Mutating a minibinder against a Prasinovirus coat protein

The target was the coat protein of an unclassified Prasinovirus.

Target sequence: MALVTSQTTLPDFDYEHHTVILDNLDSSSKTDFTLHLPTPLENVVQAQLIAASLNTNGDAQRCIHIGIEELKSYFTQRGKNDLDDADNHLNGVFGTIICEHVMHAPDGGSTGDKVGTQKAVFFRNEYPIIQQYYNPIRKLDRISFNLDKQNGTAAALNDAIFVFKFVCKKRNLAH

Starting minibinder sequence: HEEEEDLMIMEALARFFRRNPGSREFLKEKYPDLYEGDNEERFFANLFRRFFGGPDSEEEEDELRRIFERQ

This is the structural model for those sequences.
């Protein structure tokens, strides 16, 4: 499900700010899915992941790489590792979330759903995941996710939710 | 409308965490200050305030509470 909200901030009349909520709750693939925005965003100059929560299915995952096809830029493509380009799974990813593991229940210790569960949780207060687009994305009407674990293969996860903030440059209608 | 946008965000978060109790338990452990007892509605209100620019006034807080209670 994709939810788009628009919030007009009054201090900056040249830019619009949009909060977009994306989840894979109804998606058939939990790691490779496309969500269509009900209202396309125009002239996107910045995208920030402000919050995310991912329910992982295993304990071998150290991080989740968030690949988003429509949000790639030539600046993000320069994040290659020292290996060759064919093996560089970090090329073009939007951001990376570190997996944190809930090892046991604090009080009860008997709740089975707490044992062995990894959660990848990111909120913007912890570290920024922000992309700038010097050549604005003229039209953004869908978000196509590829969620990979540290080695570039599909993550072992189930449900995920992401909250983005987009900054869009207003059109100059005076011309 | 801002109130409709806040409701949509809260509904999406509530739907996600109801289906994913392990993710909610992780947040309780990582951010224990979001809980006042076992009140789930208070947890979401505090999460919304902390990370999404929640209510700046008592009037806005009451409106968000009313919206959440309709779910």
């Amino acid at each position: 499900m994709a939810l788009v909200t628009s919030q007009t901030t009054l201090p900056d009349f040249d830019y619009e700010h949009h909060t977009v909520i994306l989840d894979n709750l109804d998606s058939s693939s939990k790691t490779d899915f496309t969500l269509h925005l009900p209202t396309p965003l125009e002239n996107v100059v910045q995208a920030q992941l402000i919050a995310a929560s991912l329910n992982t299915n295993g304990d071998a995952q150290r991080c989740i790489h968030i690949g988003i096809e429509e949000l790639k830029s030539y600046f993000t493509q320069r994040g290659k590792n020292d290996l060759d380009d064919a093996d560089n799974h970090l090329n073009g990813v939007f951001g990376t979330i570190i997996c944190e593991h809930v090892m046991h229940a604090p009080d009860g210790g008997s709740t089975g759903d707490k044992v062995g569960t990894q959660k990848a949780v990111f909120f913007r207060n912890e570290y920024p995941i922000i992309q700038q687009y010097y050549n604005p994305i003229r039209k953004l009407d869908r978000i196509s996710f590829n969620l990979d674990k540290q080695n570039g293969t599909a993550a072992a996860l189930n449900d995920a939710i992401f909250v983005f903030k987009f900054v869009c440059k207003k059109r100059n209608l005076a011309h | 409308h801002e109130e409709e946008e806040d409701l949509m965000i809260m509904e999406a978060l509530a739907r996600f965490f109801r289906r994913n109790p392990g993710s909610r338990e992780f947040l309780k452990e990582k951010y224990p200050d979001l809980y006042e007892g076992d009140n789930e509605e208070r947890f979401f209100a505090n999460l919304f305030r902390r990370f999404f620019g929640g209510p700046d006034s008592e009037e806005e807080e009451d409106e968000l509470r009313r919206i959440f209670e309709r779910q």

Every structure described here, and every rise, fall or lack of change in affinity, was computed rather than measured.

The first variant made four mutations in the starting binder: E5→Q, R15→S, F16→A and F26→I. Predicted affinity fell sharply. Originally, the binder's R15 formed a salt bridge with target D26, F16 lay against target S53, D159, A160 and I161, and F26 covered target E100, V102, K119 and V121. The variant could not be placed reliably, plausibly because it gave up a charge and two aromatic rings at once. The starting design remained the template, the best design so far and the basis for the next variant.

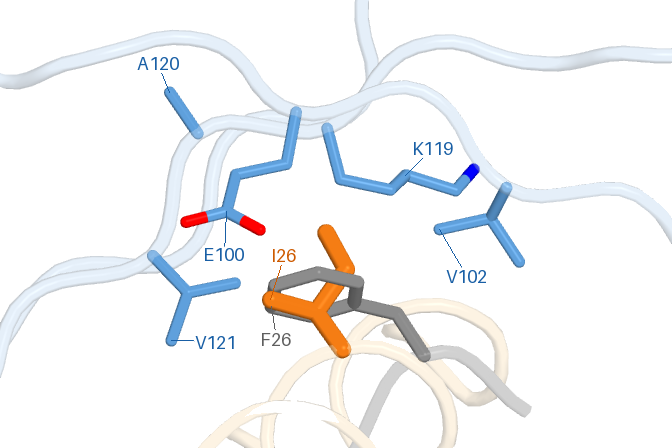
Binder mutation F26→I near target E100, V102, K119 and V121, with the old side chain in gray, the new one in orange and target residues in blue. Each close-up shows one of several predicted models, with close polar atoms joined by dashes; some don't hold up in repeat predictions, and the text doesn't count them.

Next came F16→V, E29→I and F51→V, which brought a large decrease in predicted affinity. Besides shrinking F16, this removed the ring that had rested on target F123 and N125, while the binder's E29 had only grazed target V102. No dependable binding mode emerged. Valine is hydrophobic but probably too short to cover the same surface as phenylalanine.

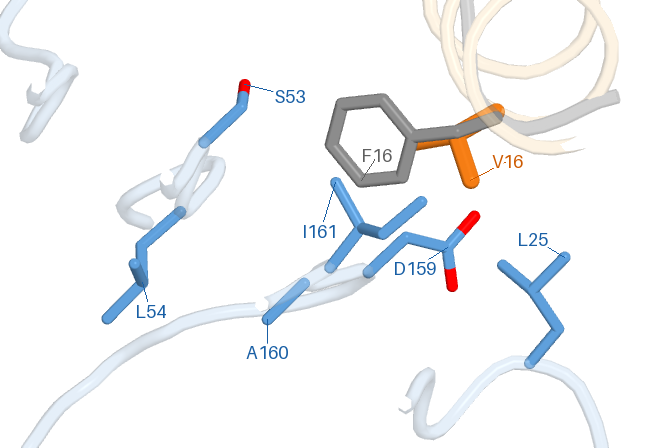
Binder mutation F16→V beside target L25, S53, D159 and I161.

With M8→I, I9→T and F16→P, predicted affinity fell steeply. All three positions lay in the binder's first helix, where I9 had leaned on target I21 and M8 had brushed it. The variant's position on the target was uncertain. Proline both removes the ring and tends to break helices, though the more polar threonine may also have contributed.

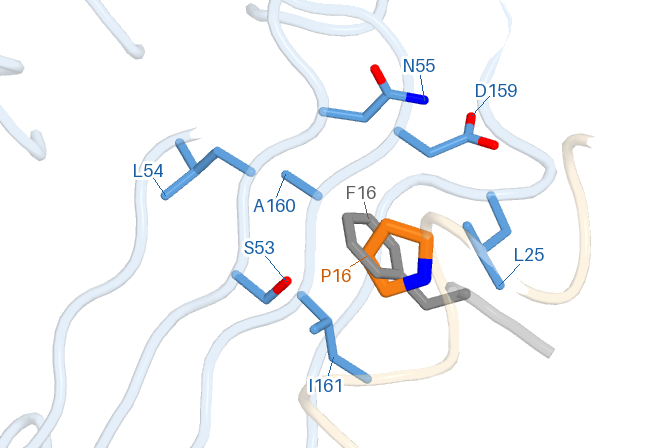
Binder mutation F16→P beside target L25, S53, N55, D159 and I161.

A variant combining E5→S, N20→Y and P21→H decreased predicted affinity. Of these binder residues, only N20, in the loop after the first helix, had held steady contacts, hydrogen bonding to target N55 and D159. A bulky tyrosine probably could not reproduce that compact polar arrangement, but there was no trustworthy complex to inspect.

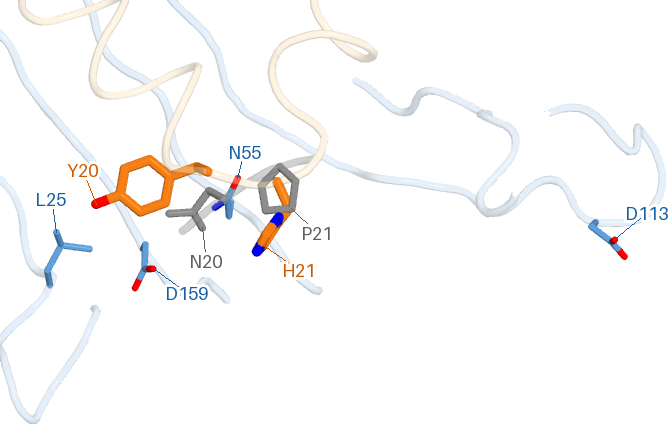
Binder mutations N20→Y and P21→H with target L25, N55, D113 and D159.

Pairing E5→K with F16→V sent predicted affinity far below the template's. Again the binder had no clear placement. Since E5 had made no lasting contact, losing the ring against target A160 and I161 was the likelier cause, although the charge reversal could not be ruled out.

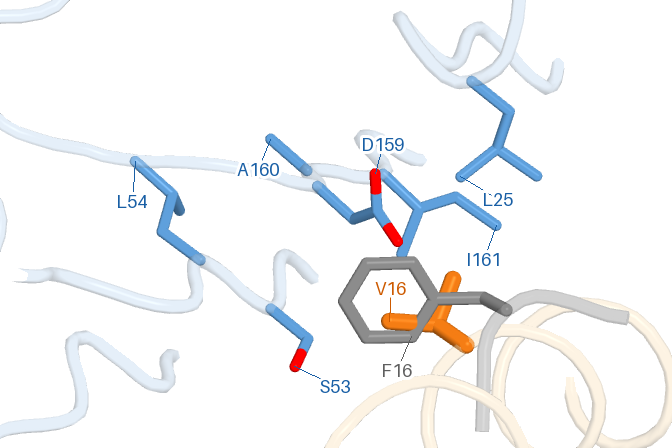
Binder mutation F16→V among target S53, D159, A160 and I161.

The next variant carried G22→S and L47→W, and predicted affinity rose. In the binder's second helix, position 22 traded a faint contact with target K119 for one with N55. In the third, L47 had skimmed target F123, whereas tryptophan found no steady partner. These contacts did not explain the gain, though serine may have steadied the helix compared with flexible glycine. This variant became the template.

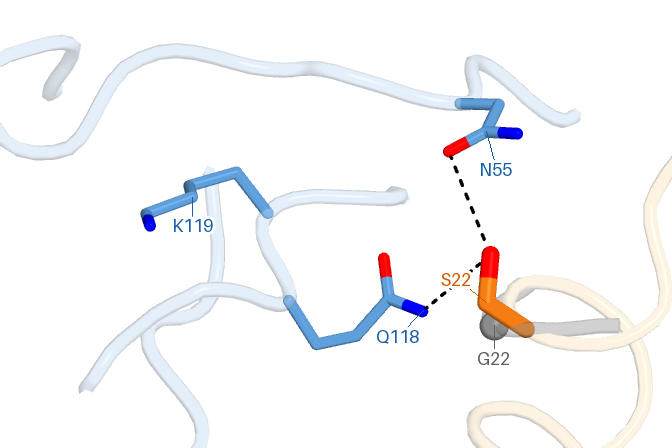
Binder mutation G22→S near target N55, Q118 and K119.

After E5→M and E29→P, predicted affinity decreased. In the new template, the binder's E5 touched target T5 and hydrogen bonded to T19. Methionine kept neither contact, and the binder shifted on the target. Position 29 had no stable contact before or after, but proline could have distorted the second helix, so either mutation may have been responsible.

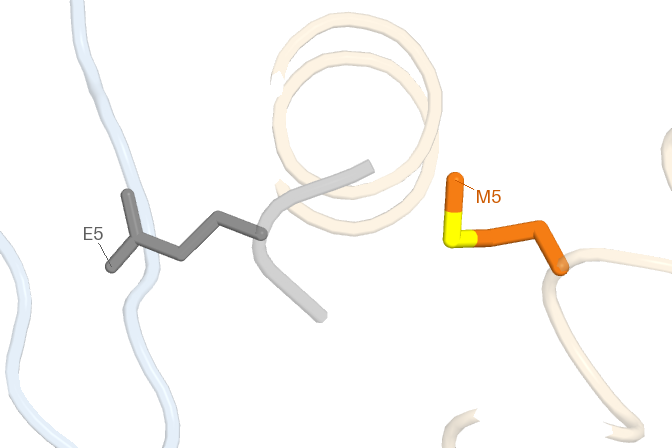
Binder mutation E5→M, with the old binder laid onto the new pose and no target residue close enough to draw.

Introducing E29→H and F51→N left predicted affinity about the same. The histidine reached target V102 and H104, and the asparagine settled on target F123, whereas F51 in this template had only brushed R124 and N125. The binder's F26 also picked up target T117. The added contacts brought no clear benefit, and the template was kept.

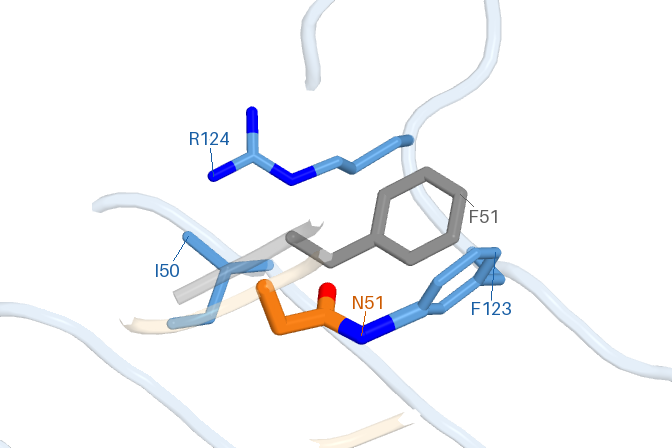
Binder mutation F51→N near target I50, F123 and R124.

K30→R together with F51→L produced no real change in predicted affinity. Arginine preserved the lysine's salt bridges to target E100 and E126, as might be expected of another long, positive side chain. Leucine lay against target A51 and F123 and made a backbone hydrogen bond to R124. The pair was tolerated but not carried forward.

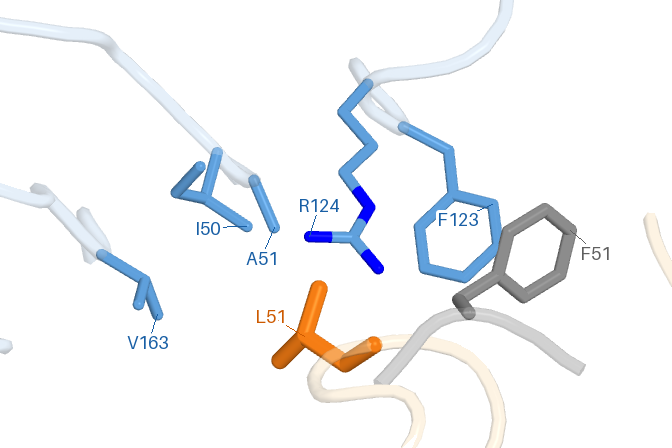
Binder mutation F51→L near target I50, A51, F123 and R124.

When R15→E was combined with S22→Q, predicted affinity fell sharply. The binder's R15 had rested on target L25 and paired with D26, so glutamate would have put one negative charge near another. The longer glutamine may also have crowded target N55. Both explanations were tentative, since the variant had no reliable bound structure.

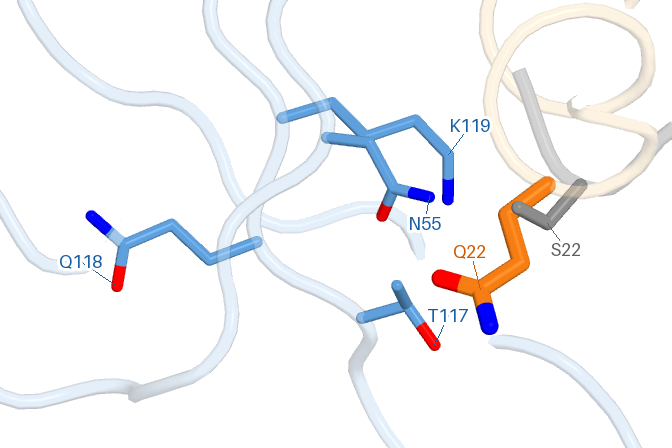
Binder mutation S22→Q near target N55, T117, Q118 and K119.

The combination E2→V, I9→M, F16→S and K30→I greatly decreased predicted affinity. It removed the binder's F16 ring and the K30 salt bridges to target E100 and E126, and altered the residue lying on target T19 and I21. No convincing complex formed in the prediction. The lost ring and charge were plausible causes, but their effects could not be separated.

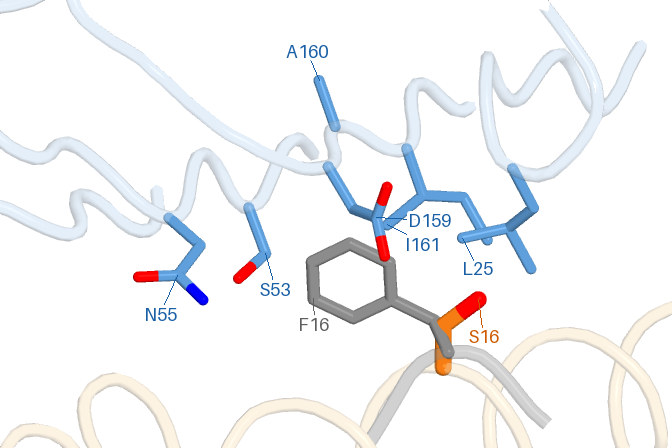
Binder mutation F16→S, with the variant laid onto the earlier design's pose, near target L25, S53, D159 and I161.

Another variant brought together E29→H, E41→A and F51→N. Predicted affinity increased greatly. H29 met target H104, N51 met target F123, and the binder shifted. Its I9 moved from target I21 to V163, F26 gained target T117 and F52 gained target F123, while R15 lost its hold on target L25 and D26.

E29→H and F51→N had been neutral on this same template, so adding E41→A made the difference, at least in their company. Yet position 41, in the third helix, had no steady target contact in either form. Alanine may have acted indirectly, by favoring the helix or removing a negative charge. All three mutations entered the template.

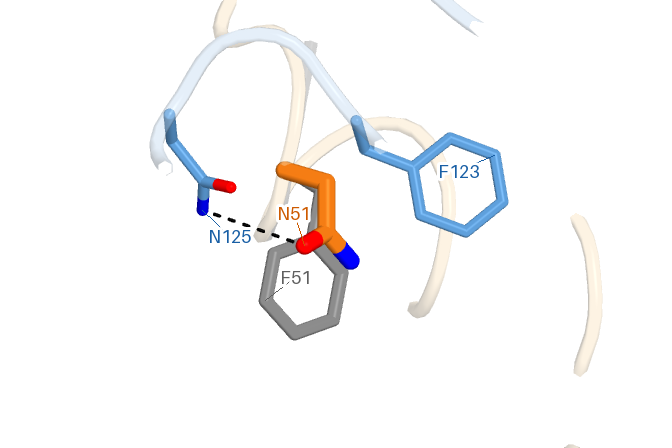
Binder mutation F51→N, with the old binder laid onto the new pose, near target F123 and N125.

With D6→L, M10→A, S23→V and W47→L, predicted affinity rose. The binder's S23 had only skirted the target, while valine sat against N55 and K119, possibly benefiting from the nonpolar stem of that lysine. Position 47, back to its original leucine, kept the contact with target F123 that tryptophan had by then acquired. Positions 6 and 10 stayed off the interface.

Elsewhere, binder R19 gained a salt bridge to target D159 and F52 reached target I50, while F17 left target S53. Valine offered the most visible explanation, but it was never tested alone. The template took on all four mutations.

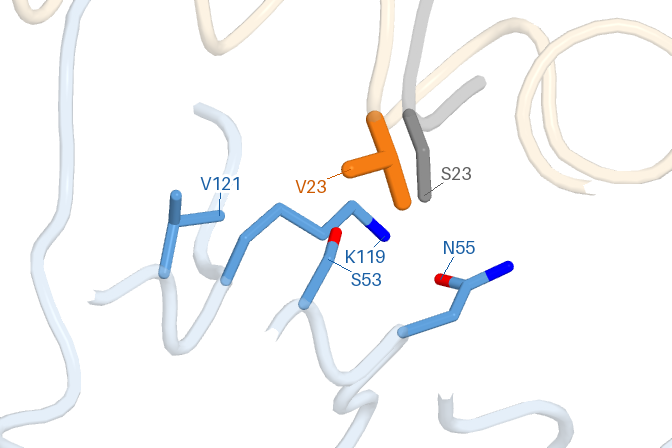
Binder mutation S23→V near target S53, N55, K119 and V121.

H1→D, L27→A, K30→R and D38→G came next, and predicted affinity fell. Alanine lost the contact that binder L27 had made with target V121. Arginine kept the salt bridge to target E100 and touched V102, but lacked the lysine's bridge to E126 and its hydrogen bond to the V121 backbone. These losses may have mattered, although positions 1 and 38, both away from the target, could have acted indirectly.

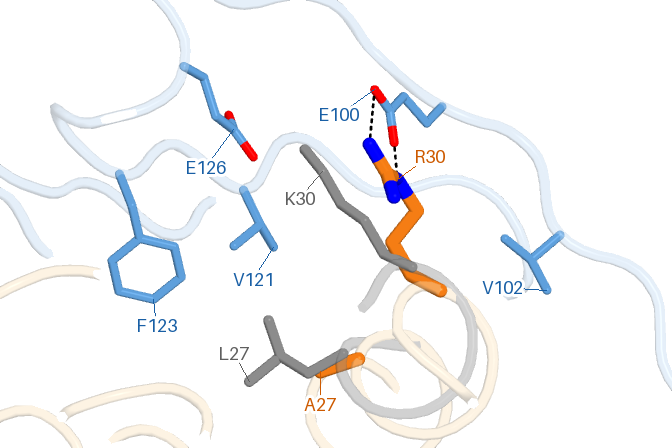
Binder mutations K30→R and L27→A with target E100, V102, V121 and E126.

The pair I9→V and F26→Y decreased predicted affinity. The binder's I9 had spanned target T19, I21 and V163, and the shorter valine kept only V163. Tyrosine added a hydrogen bond to target E100 but lost T117, and binder E5 no longer pressed against target T19. The new hydrogen bond apparently did not make up for the reduced packing.

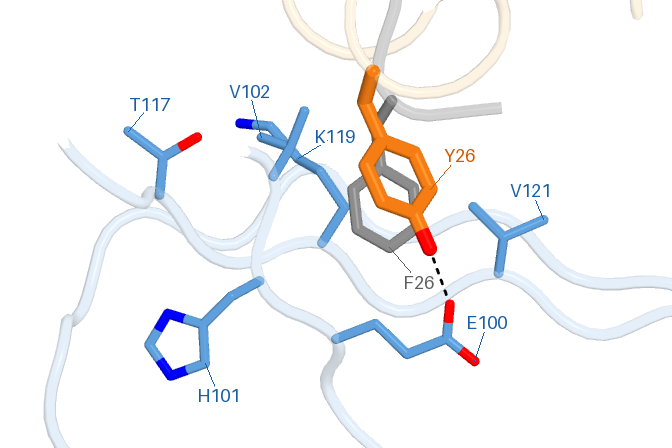
Binder mutation F26→Y among target E100, V102, T117, K119 and V121.

Following D33→E and E60→L, predicted affinity increased. Neither binder position, one in a loop and the other in the fourth helix, made steady contact with the target before or after. The visible gain was at binder N51, which now lay against target N125 and hydrogen bonded to it. How the mutations might have encouraged this was unclear. Both joined the template.

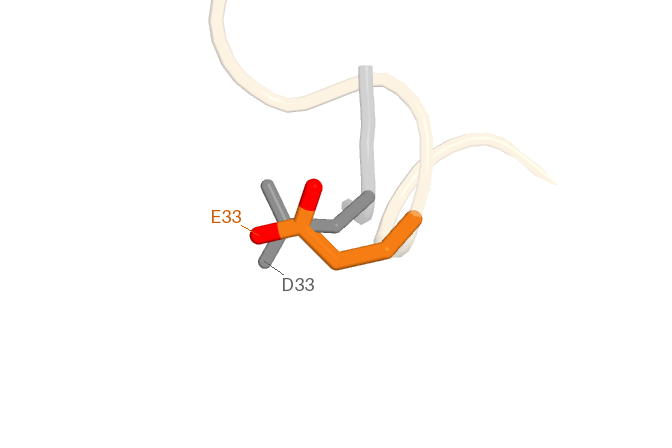
Binder mutation D33→E, with no target residue close enough to draw.

A variant with F16→Y and F52→V showed a large fall in predicted affinity. Tyrosine kept most of the ring's contacts, apart from target L25, and added hydrogen bonds to target S53, N55 and D159. Valine retained target F123 and made a backbone hydrogen bond to R124, but lost I50 and A51. The binder also lost hydrogen bonds from Y31 to target E126 and from R50 to target N125, along with H29's contact with V102. Accommodating the hydroxyl, shrinking F52, or both may have unsettled the wider interface.

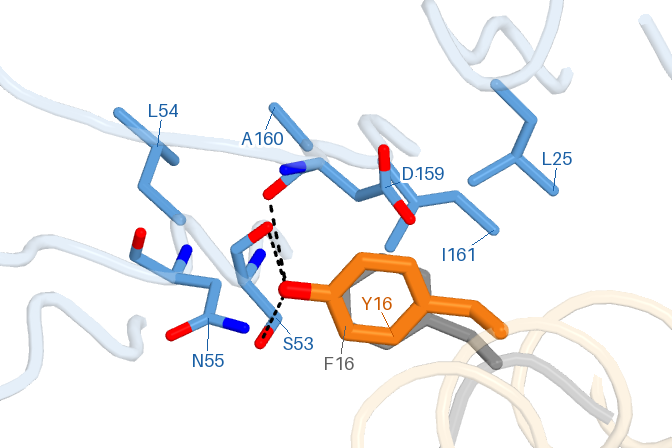
Binder mutation F16→Y among target L25, S53, N55, D159 and I161.

With L27→A, K30→R, E36→I and D38→G, predicted affinity held roughly level. Alanine again lost target V121, but this time arginine kept salt bridges to both target E100 and E126, and binder M8 gained target I21. Loop positions 36 and 38 remained out of contact. Keeping E126 might explain why this variant fared differently from the earlier one with L27→A and K30→R, but the template and one accompanying mutation also differed. It was not adopted.

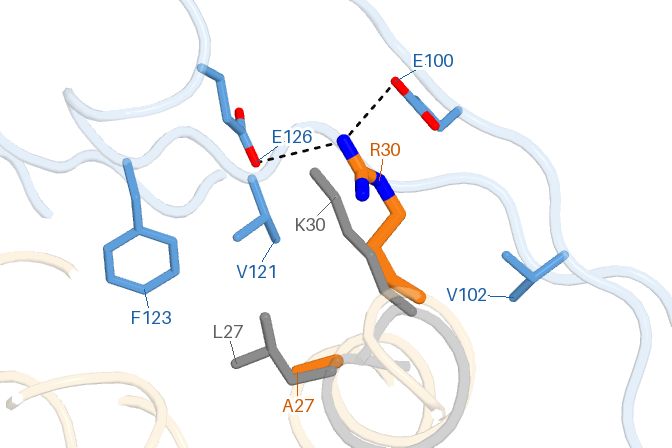
Binder mutations K30→R and L27→A beside target E100, V121, F123 and E126.

The best design overall was the template that emerged from D33→E and E60→L, with a predicted affinity far above that of the start. It also carried D6→L, M10→A, G22→S, S23→V, E29→H, E41→A and F51→N, and its interface was modelled with confidence.

Final minibinder sequence: HEEEELLMIAEALARFFRRNPSVREFLKHKYPELYEGDNEARFFANLFRRNFGGPDSEELEDELRRIFERQ

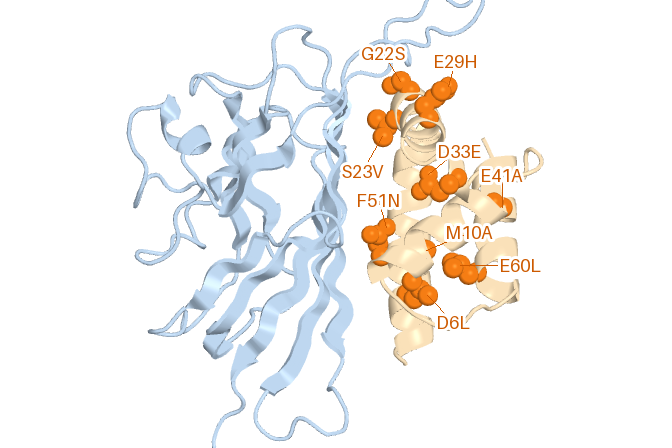
The whole final complex, with the target in pale blue, the binder in pale orange and side chains that differ from the start as orange spheres.

Against this target, the predictions favored large hydrophobic side chains laid across the strands and neighboring loops. Binder F16 covered target L25, S53 and D159 through I161, and every variant that replaced it fell sharply in predicted affinity, though each also carried other mutations. The best design likewise kept F26 on target V102 and V121, F52 on target I50, A51 and F123, and I9 on target T19 and V163.

Around those residues, the predictions favored compact side chains and complementary charges. Binder N20, S22 and V23 gathered around target N55, H29 met target V102 and H104, and N51 met target F123 and N125, although position 51 also tolerated leucine. Positive residues faced the target's acids, with R19 at D159 and K30 between E100 and E126. Arginine at 30 appeared acceptable when both salt bridges survived.

The predictions argued against variants that shrank the phenylalanines at 16, 26 or 52, put tyrosine at 16, 20 or 26, introduced proline within a helix, or placed a negative charge near target D26. Extra hydrogen bonds did not guarantee a predicted gain, and positions away from the interface, such as 41, were worth varying even when contacts could not explain their effect.